# A minibinder against 2-succinyl-6-hydroxy-2,4-cyclohexadiene-1-carboxylate synthase

Our starting design is a 91-residue minibinder that lays three strands and nearby loops against the helices and strands of bacterial 2-succinyl-6-hydroxy-2,4-cyclohexadiene-1-carboxylate synthase.

Target: MSQNRDGQPLIVYLPGIDGLGALANQFLSEAETRFSITQLHYPGHSRLTLEELADGCVSALPEKKQSGIIWLGDSFGAAIALSIARRHPQVTQGVILAGGFSKAPSPFKLLTTARLWDSCPGKWRKQVVRRSLNRLARKNPAKIQKNSIDEILSNGHLEEVPWRLRLLAAFDMRQEIQRIETPVLYLGGEEDGQVDTHEESRYFRENCPLCRTFLFPGCGHAVLLERPSECLEVIELFVPIAKRAAA

Starting design: MSKKLIVDKESLASIDDESSEEHRSQYDDESLEKILENGTFELLKAKADSGKYVYYLEVEDKNGQTRFIAVSLKQALKVAKELGYEIEVVD

The two are predicted to dock like this:
Amino acid sequence: MSQNRDGQPLIVYLPGIDGLGALANQFLSEAETRFSITQLHYPGHSRLTLEELADGCVSALPEKKQSGIIWLGDSFGAAIALSIARRHPQVTQGVILAGGFSKAPSPFKLLTTARLWDSCPGKWRKQVVRRSLNRLARKNPAKIQKNSIDEILSNGHLEEVPWRLRLLAAFDMRQEIQRIETPVLYLGGEEDGQVDTHEESRYFRENCPLCRTFLFPGCGHAVLLERPSECLEVIELFVPIAKRAAA
Amino acid sequence: MSKKLIVDKESLASIDDESSEEHRSQYDDESLEKILENGTFELLKAKADSGKYVYYLEVEDKNGQTRFIAVSLKQALKVAKELGYEIEVVD
């Protein structure tokens, strides 16, 4: 949690499906030198709905910090960020979507993946995690550090992964996006194999009143891993926009 | 009225110093010109991890939709002049 709110919005990082943000460690380390930023984790053994996760993320912050927040949602965390912006507009100053989407990109593929996770023997979990991360960061797989995999296996709540995939498969906020009144930054990879980022960035530009978009050439789904410094550059341009809109 | 592109003195003074800018350009000049010809744009400056400057355009199309495009400073000035922008230098 950030301790400094002197003229700076608090950025709250919402992890991807692992619930930890293990792939975002370099990004978060660099972001801490530039921004007031804190990281949240999702609980294990809970099977929370997206709404419960959204409410829990707000409640996890001290009450005096529950205003002027820019929610940075990373993939799965982007769905939570959008839910927070709709459910808790009073605490929300802006939203950043990294590899985000307005609705499930492939509901049947997500459900099939959830069934495969349910069927995976425990002894194969490390290899399944490795292959999944390589697929997500396919344009820059060398940036996946070995200790990220170990962190996911040791501290991640992998039992939640099939549940969270099912939450995503049912995700659709296209009836709600126009009602998000805060600025939105969309960060996507042009070569994202999970999300049609060209269509999604266009959708957010058309439907969010104060949206900005940027798509990274040669970049896949894991934009914070694959382009950490460039994401920070674009975020630096976005923060004043979010501040001005609040004033 | 003619459109203006605002640039700070420091950026303009260092335009030929390759050590001052990290280049993030997304498009060649011809492609960028086509993208920009039917809208407005504003020059933005950020700092890379290297300590060098990086430049973006905030582009608003005729429908009011906005996006960021990464450019070099030389590219932005060249394309702006070709599109009839005046370059306004500020402190």
């Amino acid at each position: 949690m950030s301790q400094n709110r002197d003229g700076q919005p608090l950025i709250v990082y919402l992890p991807g499906i692992d619930g930890l943000g293990a792939l975002a460690n370099q990004f978060l380390s660099e972001a801490e030198t530039r921004f007031s930023i804190t990281q949240l984790h999702y609980p294990g053994h809970s099977r929370l709905t997206l709404e419960e996760l959204a409410d829990g993320c707000v409640s996890a912050l001290p009450e005096k910090k529950q205003s002027g927040i820019i929610w940075l949602g990373d993939s799965f965390g982007a769905a939570i960020a959008l839910s927070i912006a709709r459910r808790h507009p009073q605490v929300t100053q802006g939203v950043i979507l990294a590899g985000g989407f307005s609705k499930a990109p492939s509901p049947f593929k997500l459900l099939t993946t959830a069934r495969l996770w349910d069927s995976c023997p425990g002894k194969w979990r490390k290899q399944v995690v490795r292959r999944s991360l390589n697929r997500l960061a396919r344009k820059n797989p060398a940036k996946i550090q070995k200790n990220s995999i170990d962190e996911i296996l040791s501290n991640g709540h992998l039992e939640e992964v099939p549940w969270r995939l099912r939450l995503l498969a049912a995700f659709d906020m296209r009836q709600e996006i126009q009602r998000i009144e805060t600025p939105v930054l969309y960060l996507g990879g042009e070569e994202d194999g999970q999300v049609d980022t060209h269509e999604e960035s266009r959708y957010f530009r058309e439907n969010c009143p104060l949206c900005r978009t940027f798509l990274f050439p040669g970049c896949g789904h894991a934009v914070l891993l694959e382009r950490p410094s460039e994401c920070l550059e674009v975020i630096e341009l976005f923060v004043p926009i979010a501040k001005r809109a609040a004033a | 009225m003619s459109k203006k592109l605002i640039v700070d003195k420091e950026s303009l003074a260092s335009i030929d110093d390759e050590s001052s800018e990290e280049h993030r350009s997304q498009y060649d000049d011809e492609s960028l010109e086509k993208i920009l010809e039917n809208g407005t744009f504003e020059l933005l400056k950020a700092k890379a991890d290297s300590g060098k400057y990086v430049y973006y355009l905030e582009v608003e199309d005729k429908n009011g939709q906005t996006r960021f495009i990464a450019v070099s400073l030389k590219q932005a000035l060249k394309v702006a002049k070709e599109l009839g922008y005046e370059i306004e230098v500020v402190d």

All structures and binding effects here are computed from modelled interfaces, not measured.

At the centre, binder Tyr56 and Phe68 cover target Phe214, Val234 and Leu237, and the backbone of Phe68 hydrogen-bonds to that of target Thr213. Around them lie the target's charged Glu30, Arg34, Arg212, Glu230 and Glu233. Each mutant is built on the current lead, the best design so far, and compared with it.

## 1. I69S

Binder Ile69, on strand 4, only grazes target Phe214. Relative to the current lead, I69S is predicted to strongly disfavor complex formation. The mutant cannot be placed reliably. So slight a contact does not explain this, though isoleucine may support the binder's own fold.

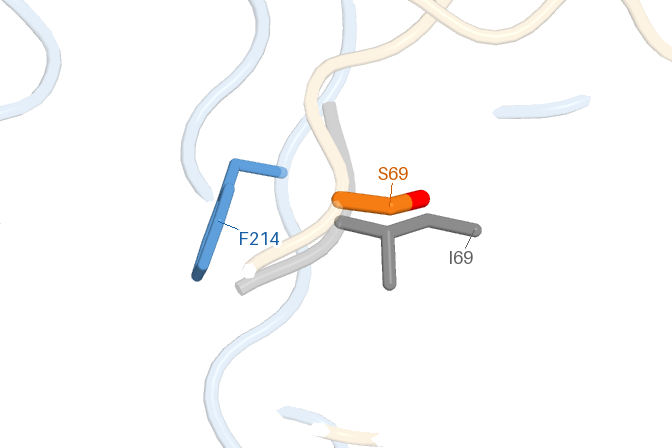
I69S beside target Phe214, with the old side chain gray, the new one orange and target residues blue. Here and below, any dashes link polar atoms that lie close in one sampled model; the discussion ignores those that don't recur across predictions.

## 2. F68Y

Binder Phe68, on strand 4, touches target Leu185, Arg212, Phe214, Val234, Leu237 and Ile241. Taken on its own, F68Y appears to disfavor binding in the model.

The binder shifts, and Tyr68 keeps only target Arg212, Phe214 and the backbone bond to Thr213. Binder Arg24 loses its salt bridge to target Glu233 and approaches the like-charged Arg227. The added hydroxyl may be hard to accommodate in this sequence.

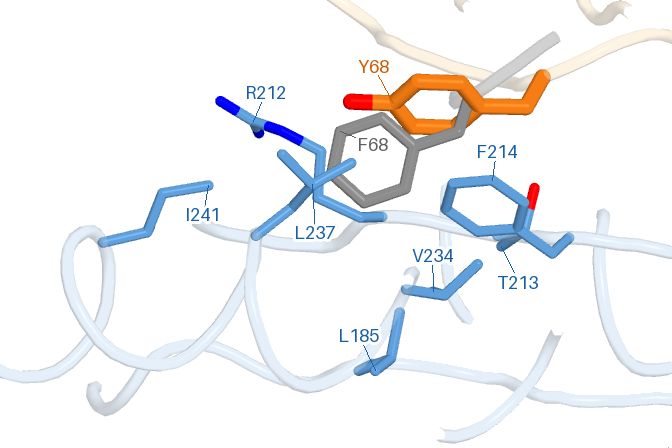
F68Y among target Leu185, Arg212, Phe214, Val234, Leu237 and Ile241.

## 3. D49F

Asp49, in a binder loop, forms a salt bridge with target Arg34 and a hydrogen bond with Ser229, but lies near the like-charged Glu30. The predicted verdict on D49F is a severely impaired binder. No dependable placement emerges. An aromatic ring probably suits these polar surroundings poorly.

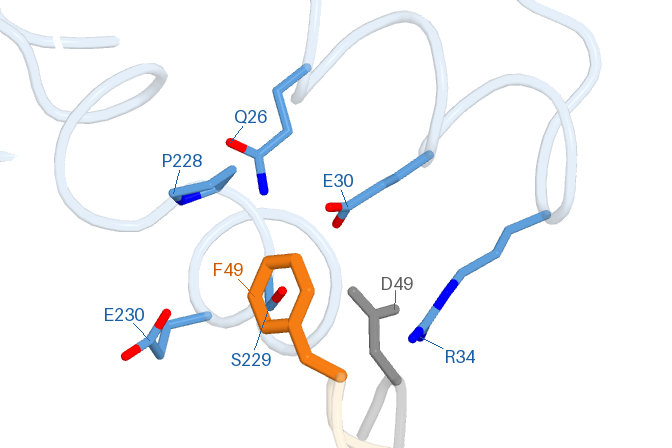
D49F laid onto the earlier pose, near target Glu30, Arg34 and Ser229.

## 4. E58S

Binder Glu58, on strand 3, rests against target Arg212 in a salt bridge. The calculation places E58S below the current lead. Ser58 still hydrogen-bonds to Arg212, while binder Lys47 loses its backbone bond to target Arg34. A short, neutral side chain seems a poor substitute for the charge pair.

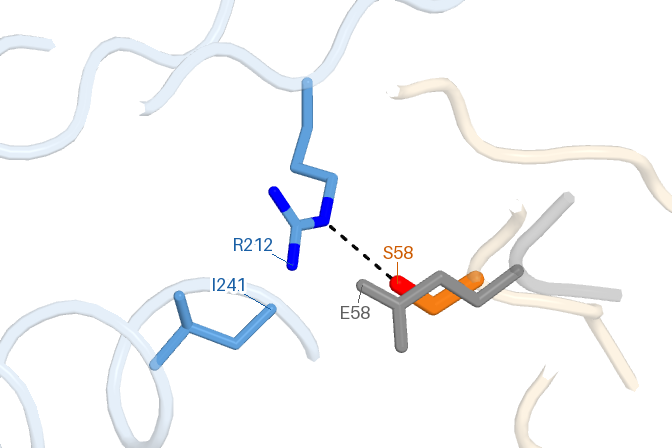
E58S beside target Arg212 and Ile241.

## 5. A48Q

Binder Ala48, on strand 2, lightly brushes target Arg34 and Glu233. A48Q greatly hurts predicted binding, so the starting design remains the lead. The model settles on no clear arrangement. Glutamine may be too large here, but the contacts leave the cause open.

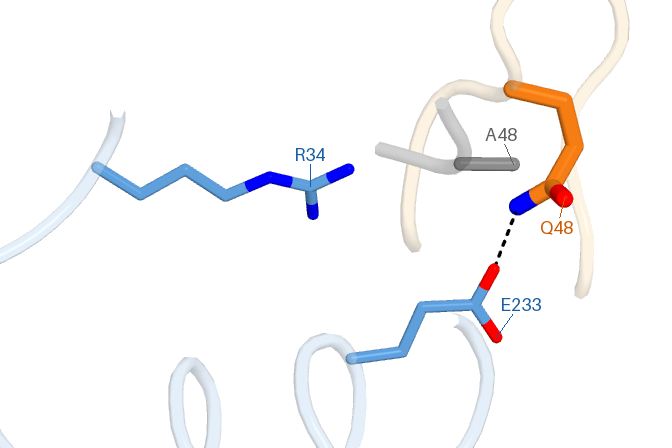
A48Q near target Arg34 and Glu233.

## 6. A70K

Binder Ala70, on strand 4, sits against target Phe214. A70K is expected to strengthen the complex, and this mutant becomes the current lead.

Lys70 keeps that contact and adds salt bridges to target Glu230 and Glu233, which binder Arg24 lets go. Binder Lys47 gains a backbone hydrogen bond to target Glu236, while binder Asp49 loses its bridge to target Arg34. Lysine probably fits because its hydrocarbon stem can lie on the ring while its charged tip reaches both acids.

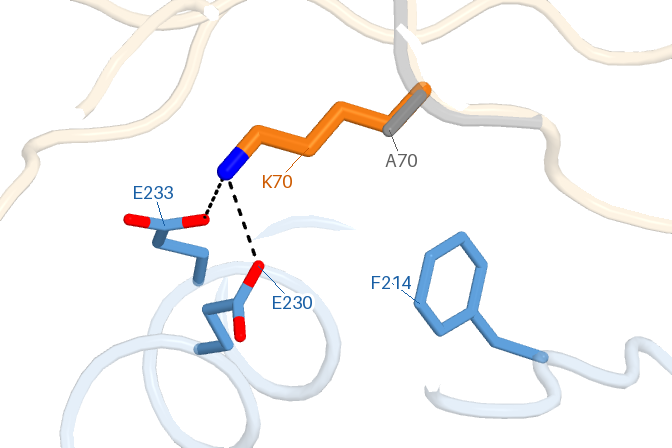
A70K with target Phe214, Glu230 and Glu233.

## 7. F68M

Binder Phe68 now touches target Leu185, Arg212, Val234 and Leu237. Relative to the current lead, F68M seems to leave modelled complex formation about the same, and it is not carried forward.

Met68 keeps the backbone bond and all these partners except Leu185. Binder Gln26 and Asp49 gain hydrogen bonds to target Leu215 and Ser229, respectively. A flexible hydrophobic chain can apparently stand in for the ring.

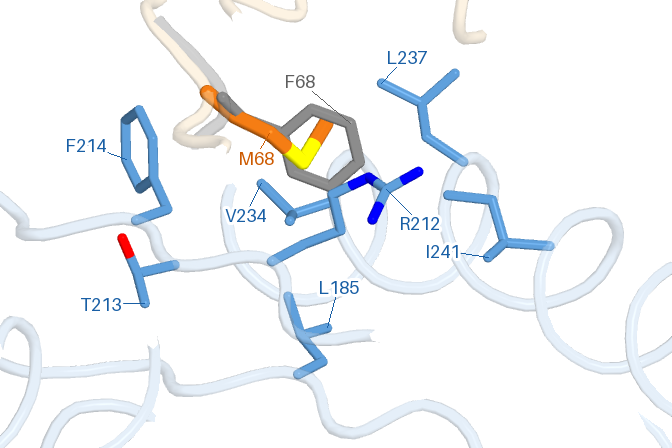
F68M among target Leu185, Arg212, Thr213, Val234 and Leu237.

## 8. Q65K and K70M

On binder strand 4, Gln65 contacts target Arg205 and Glu206, while Lys70 pairs with target Glu230 and Glu233. Taken together, Q65K and K70M appear to strongly disfavor predicted binding.

Lys65 trades Glu206 for target Pro209, hydrogen-bonding to its backbone. Met70 keeps only target Phe214, and binder Arg24 takes over the two acids. Losing the charge at 70 is a likely cause, although neither swap is tested alone.

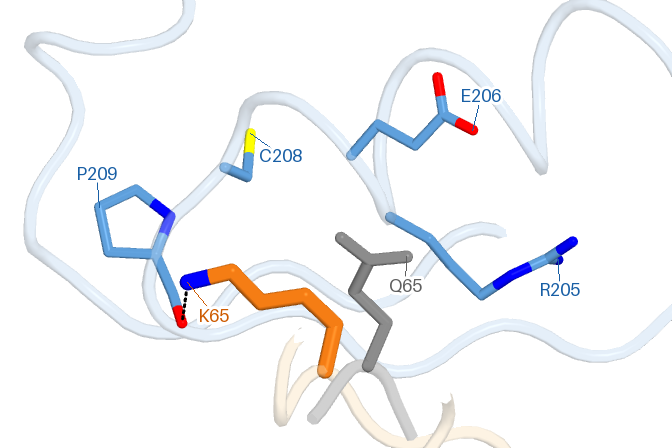
Q65K near target Arg205, Glu206, Cys208 and Pro209.

## 9. Y56L and F68I

Binder Tyr56, on strand 3, covers target Phe214, Val234 and Leu237 and hydrogen-bonds to Glu233. Binder Phe68 shares this patch. For Y56L with F68I, the computed verdict is a much poorer binder. No reliable complex emerges. Two smaller, branched side chains may underfill the patch, but we cannot separate their effects.

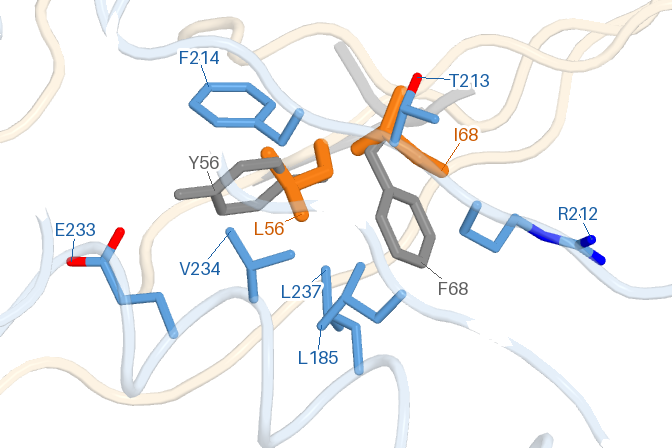
Y56L and F68I laid onto the earlier pose, with target Phe214, Glu233, Val234 and Leu237.

## 10. D49K and F68Y

Binder Asp49 sits near the like charge of target Glu30, and binder Phe68 occupies the hydrophobic patch. The prediction places D49K with F68Y above the current lead, and both swaps are carried forward alongside A70K.

Lys49 forms a salt bridge with Glu30, plausibly turning repulsion into attraction. Tyr68 keeps the contacts of phenylalanine and adds target Phe214. Neither swap can claim the gain alone. Recall that F68Y hurt in mutant 2: how a side chain sits can depend on the rest of the sequence.

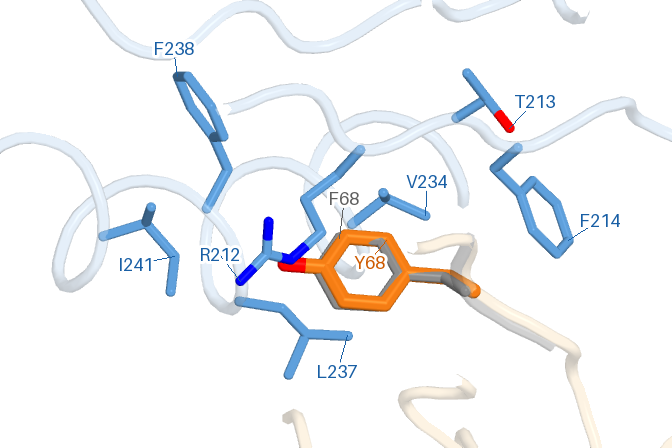
F68Y among target Arg212, Thr213, Phe214, Val234 and Leu237.

## 11. A46R and E58L

Binder Ala46, on strand 2, nestles against target Glu233 and Leu237, while binder Glu58 pairs with target Arg212. A46R with E58L sharply hurts computed binding.

Arg46 additionally reaches target Glu236, but binder Lys47 loses its bond to that residue. Leu58 touches Arg212 without a salt bridge. That missing charge pair probably contributes, as in mutant 4, and the bulky arginine may too.

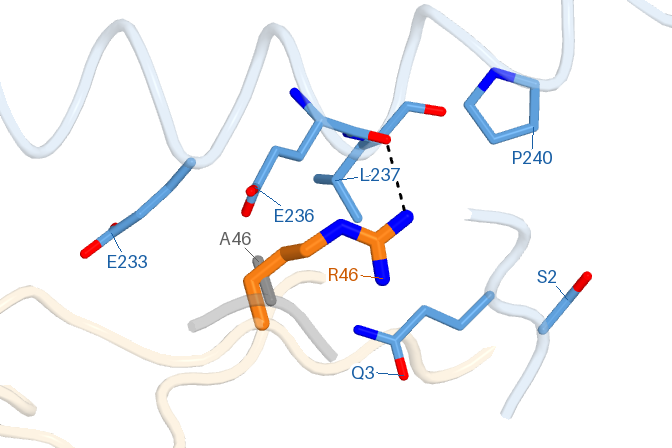
A46R near target Glu233, Glu236, Leu237 and Pro240.

## 12. K70L

Binder Lys70 lies on target Phe214 and bridges Glu230 and Glu233. K70L is expected to weaken the complex. Leu70 keeps the ring contact but loses both salt bridges, and binder Arg24 pairing with Glu233 apparently fails to compensate. This single swap suggests that lysine's advantage lies in its charge.

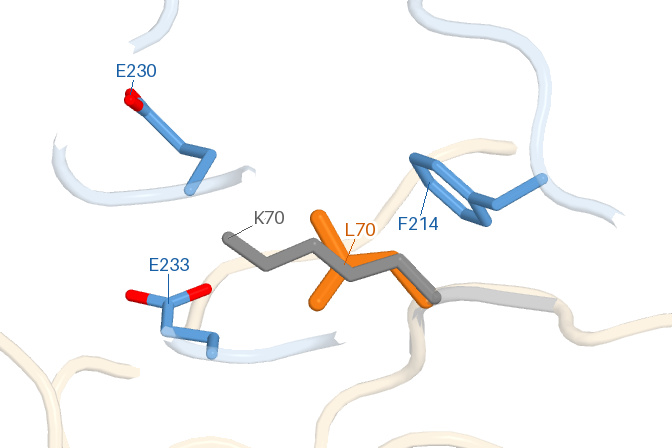
K70L with target Phe214, Glu230 and Glu233.

## 13. A46D and K47Q

Binder Ala46 touches target Glu233 and Leu237, and the backbone of its neighbour Lys47 bonds to target Arg34 and Glu236. Relative to the current lead, A46D with K47Q is predicted to heavily disfavor complex formation. The binder's position becomes uncertain. Aspartate may be repelled by Glu233, though K47Q could also contribute.

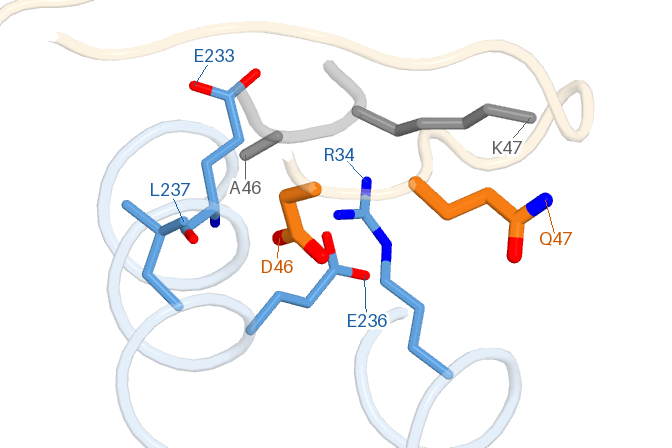
A46D and K47Q near target Arg34, Glu233, Glu236 and Leu237.

## 14. Y56I and I69K

Binder Tyr56 spans the hydrophobic patch and bonds to target Glu233, whereas binder Ile69 scarcely reaches target Phe214. Taken as a pair, Y56I and I69K appear highly unfavorable for modelled binding. No trustworthy placement results. Both positions featured in earlier losses, so either swap could be responsible.

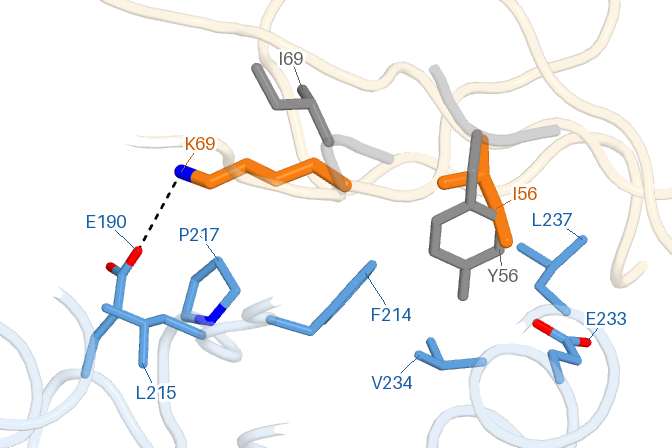
Y56I and I69K with target Phe214, Glu233, Val234 and Leu237.

## 15. Q26F and A46E

Gln26, in a binder loop, leans on target Phe214, and binder Ala46 on target Glu233 and Leu237. The predicted verdict on Q26F with A46E is a greatly impaired binder. The model cannot position it with confidence. An acid at 46 again faces Glu233, a plausible conflict, but the new ring's effect is unknown.

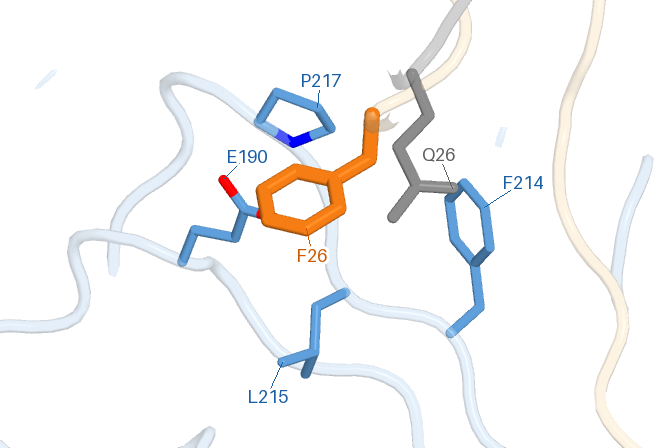
Q26F laid onto the earlier pose, near target Glu190, Phe214, Leu215 and Pro217.

## 16. K47L and K70G

Binder Lys47 makes backbone bonds to target Arg34 and Glu236, while binder Lys70 engages target Phe214, Glu230 and Glu233. The calculation puts K47L with K70G far below the current lead.

The binder sits differently, with Leu47 skimming target Ser59 and Gly70 making a backbone bond to target His41. Losing the salt bridges, and perhaps loosening strand 4 with glycine, may undermine the original arrangement, though K47L cannot be excluded.

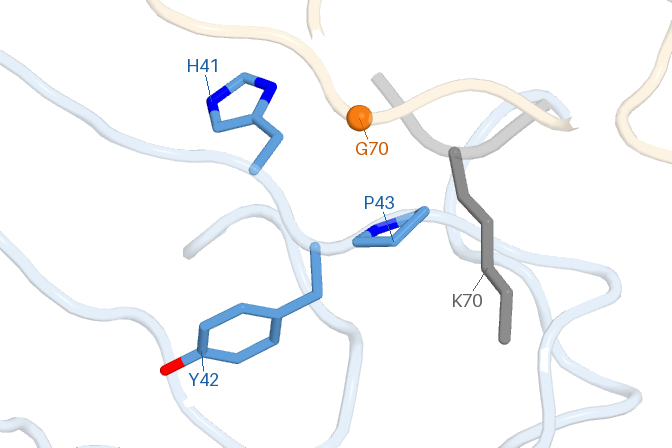
K70G with the old binder laid onto the new pose, near target His41, Tyr42 and Pro43.

## 17. E58D

Binder Glu58 holds its salt bridge to target Arg212. E58D neither clearly helps nor hurts predicted binding, so the lead stands. Asp58 keeps the bridge, binder Thr66 gains hydrogen bonds to target Cys211 and Arg212, and binder Tyr68 loses touch with target Phe214. Charge seems to matter more than length here.

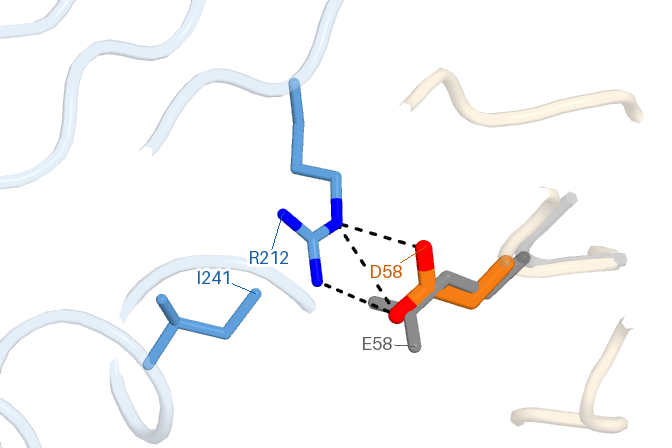
E58D beside target Arg212 and Ile241.

## What this target wants from a binder

The best design is mutant 10, carrying D49K, F68Y and A70K. It is predicted to bind far better than the start, with a confidently modelled interface.

Final design: MSKKLIVDKESLASIDDESSEEHRSQYDDESLEKILENGTFELLKAKAKSGKYVYYLEVEDKNGQTRYIKVSLKQALKVAKELGYEIEVVD

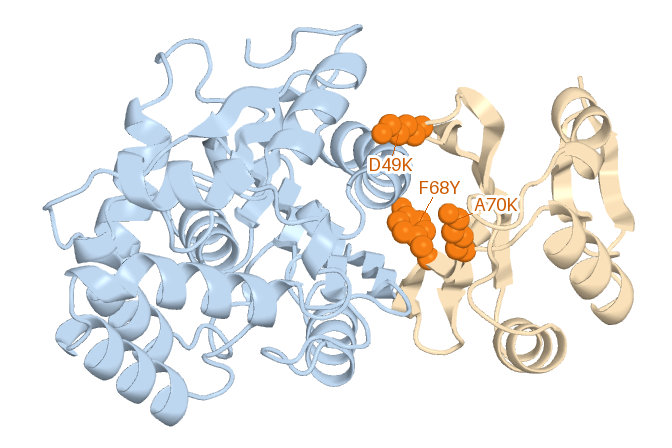
The final complex, with the target pale blue, the binder pale orange and side chains that differ from the start as orange spheres.

The predictions favor large hydrophobic side chains over target Phe214, Val234 and Leu237. Binder Tyr56 and position 68 supply them, with 68 also bonding to the backbone of target Thr213. Phenylalanine and methionine perform similarly there, while tyrosine fits in the design carrying Lys49 and Lys70.

Around this centre, they favor complementary charges: binder Lys70 for target Glu230 and Glu233, either acid at 58 for target Arg212, and probably binder Lys49 for target Glu30.

They argue against uncharged residues at binder positions 58 and 70, phenylalanine at 49, glutamine at 48 and serine at 69, even though the last two positions hardly meet the target. Keeping binder Ala46 and Tyr56 also looks safest, although that evidence comes only from paired swaps.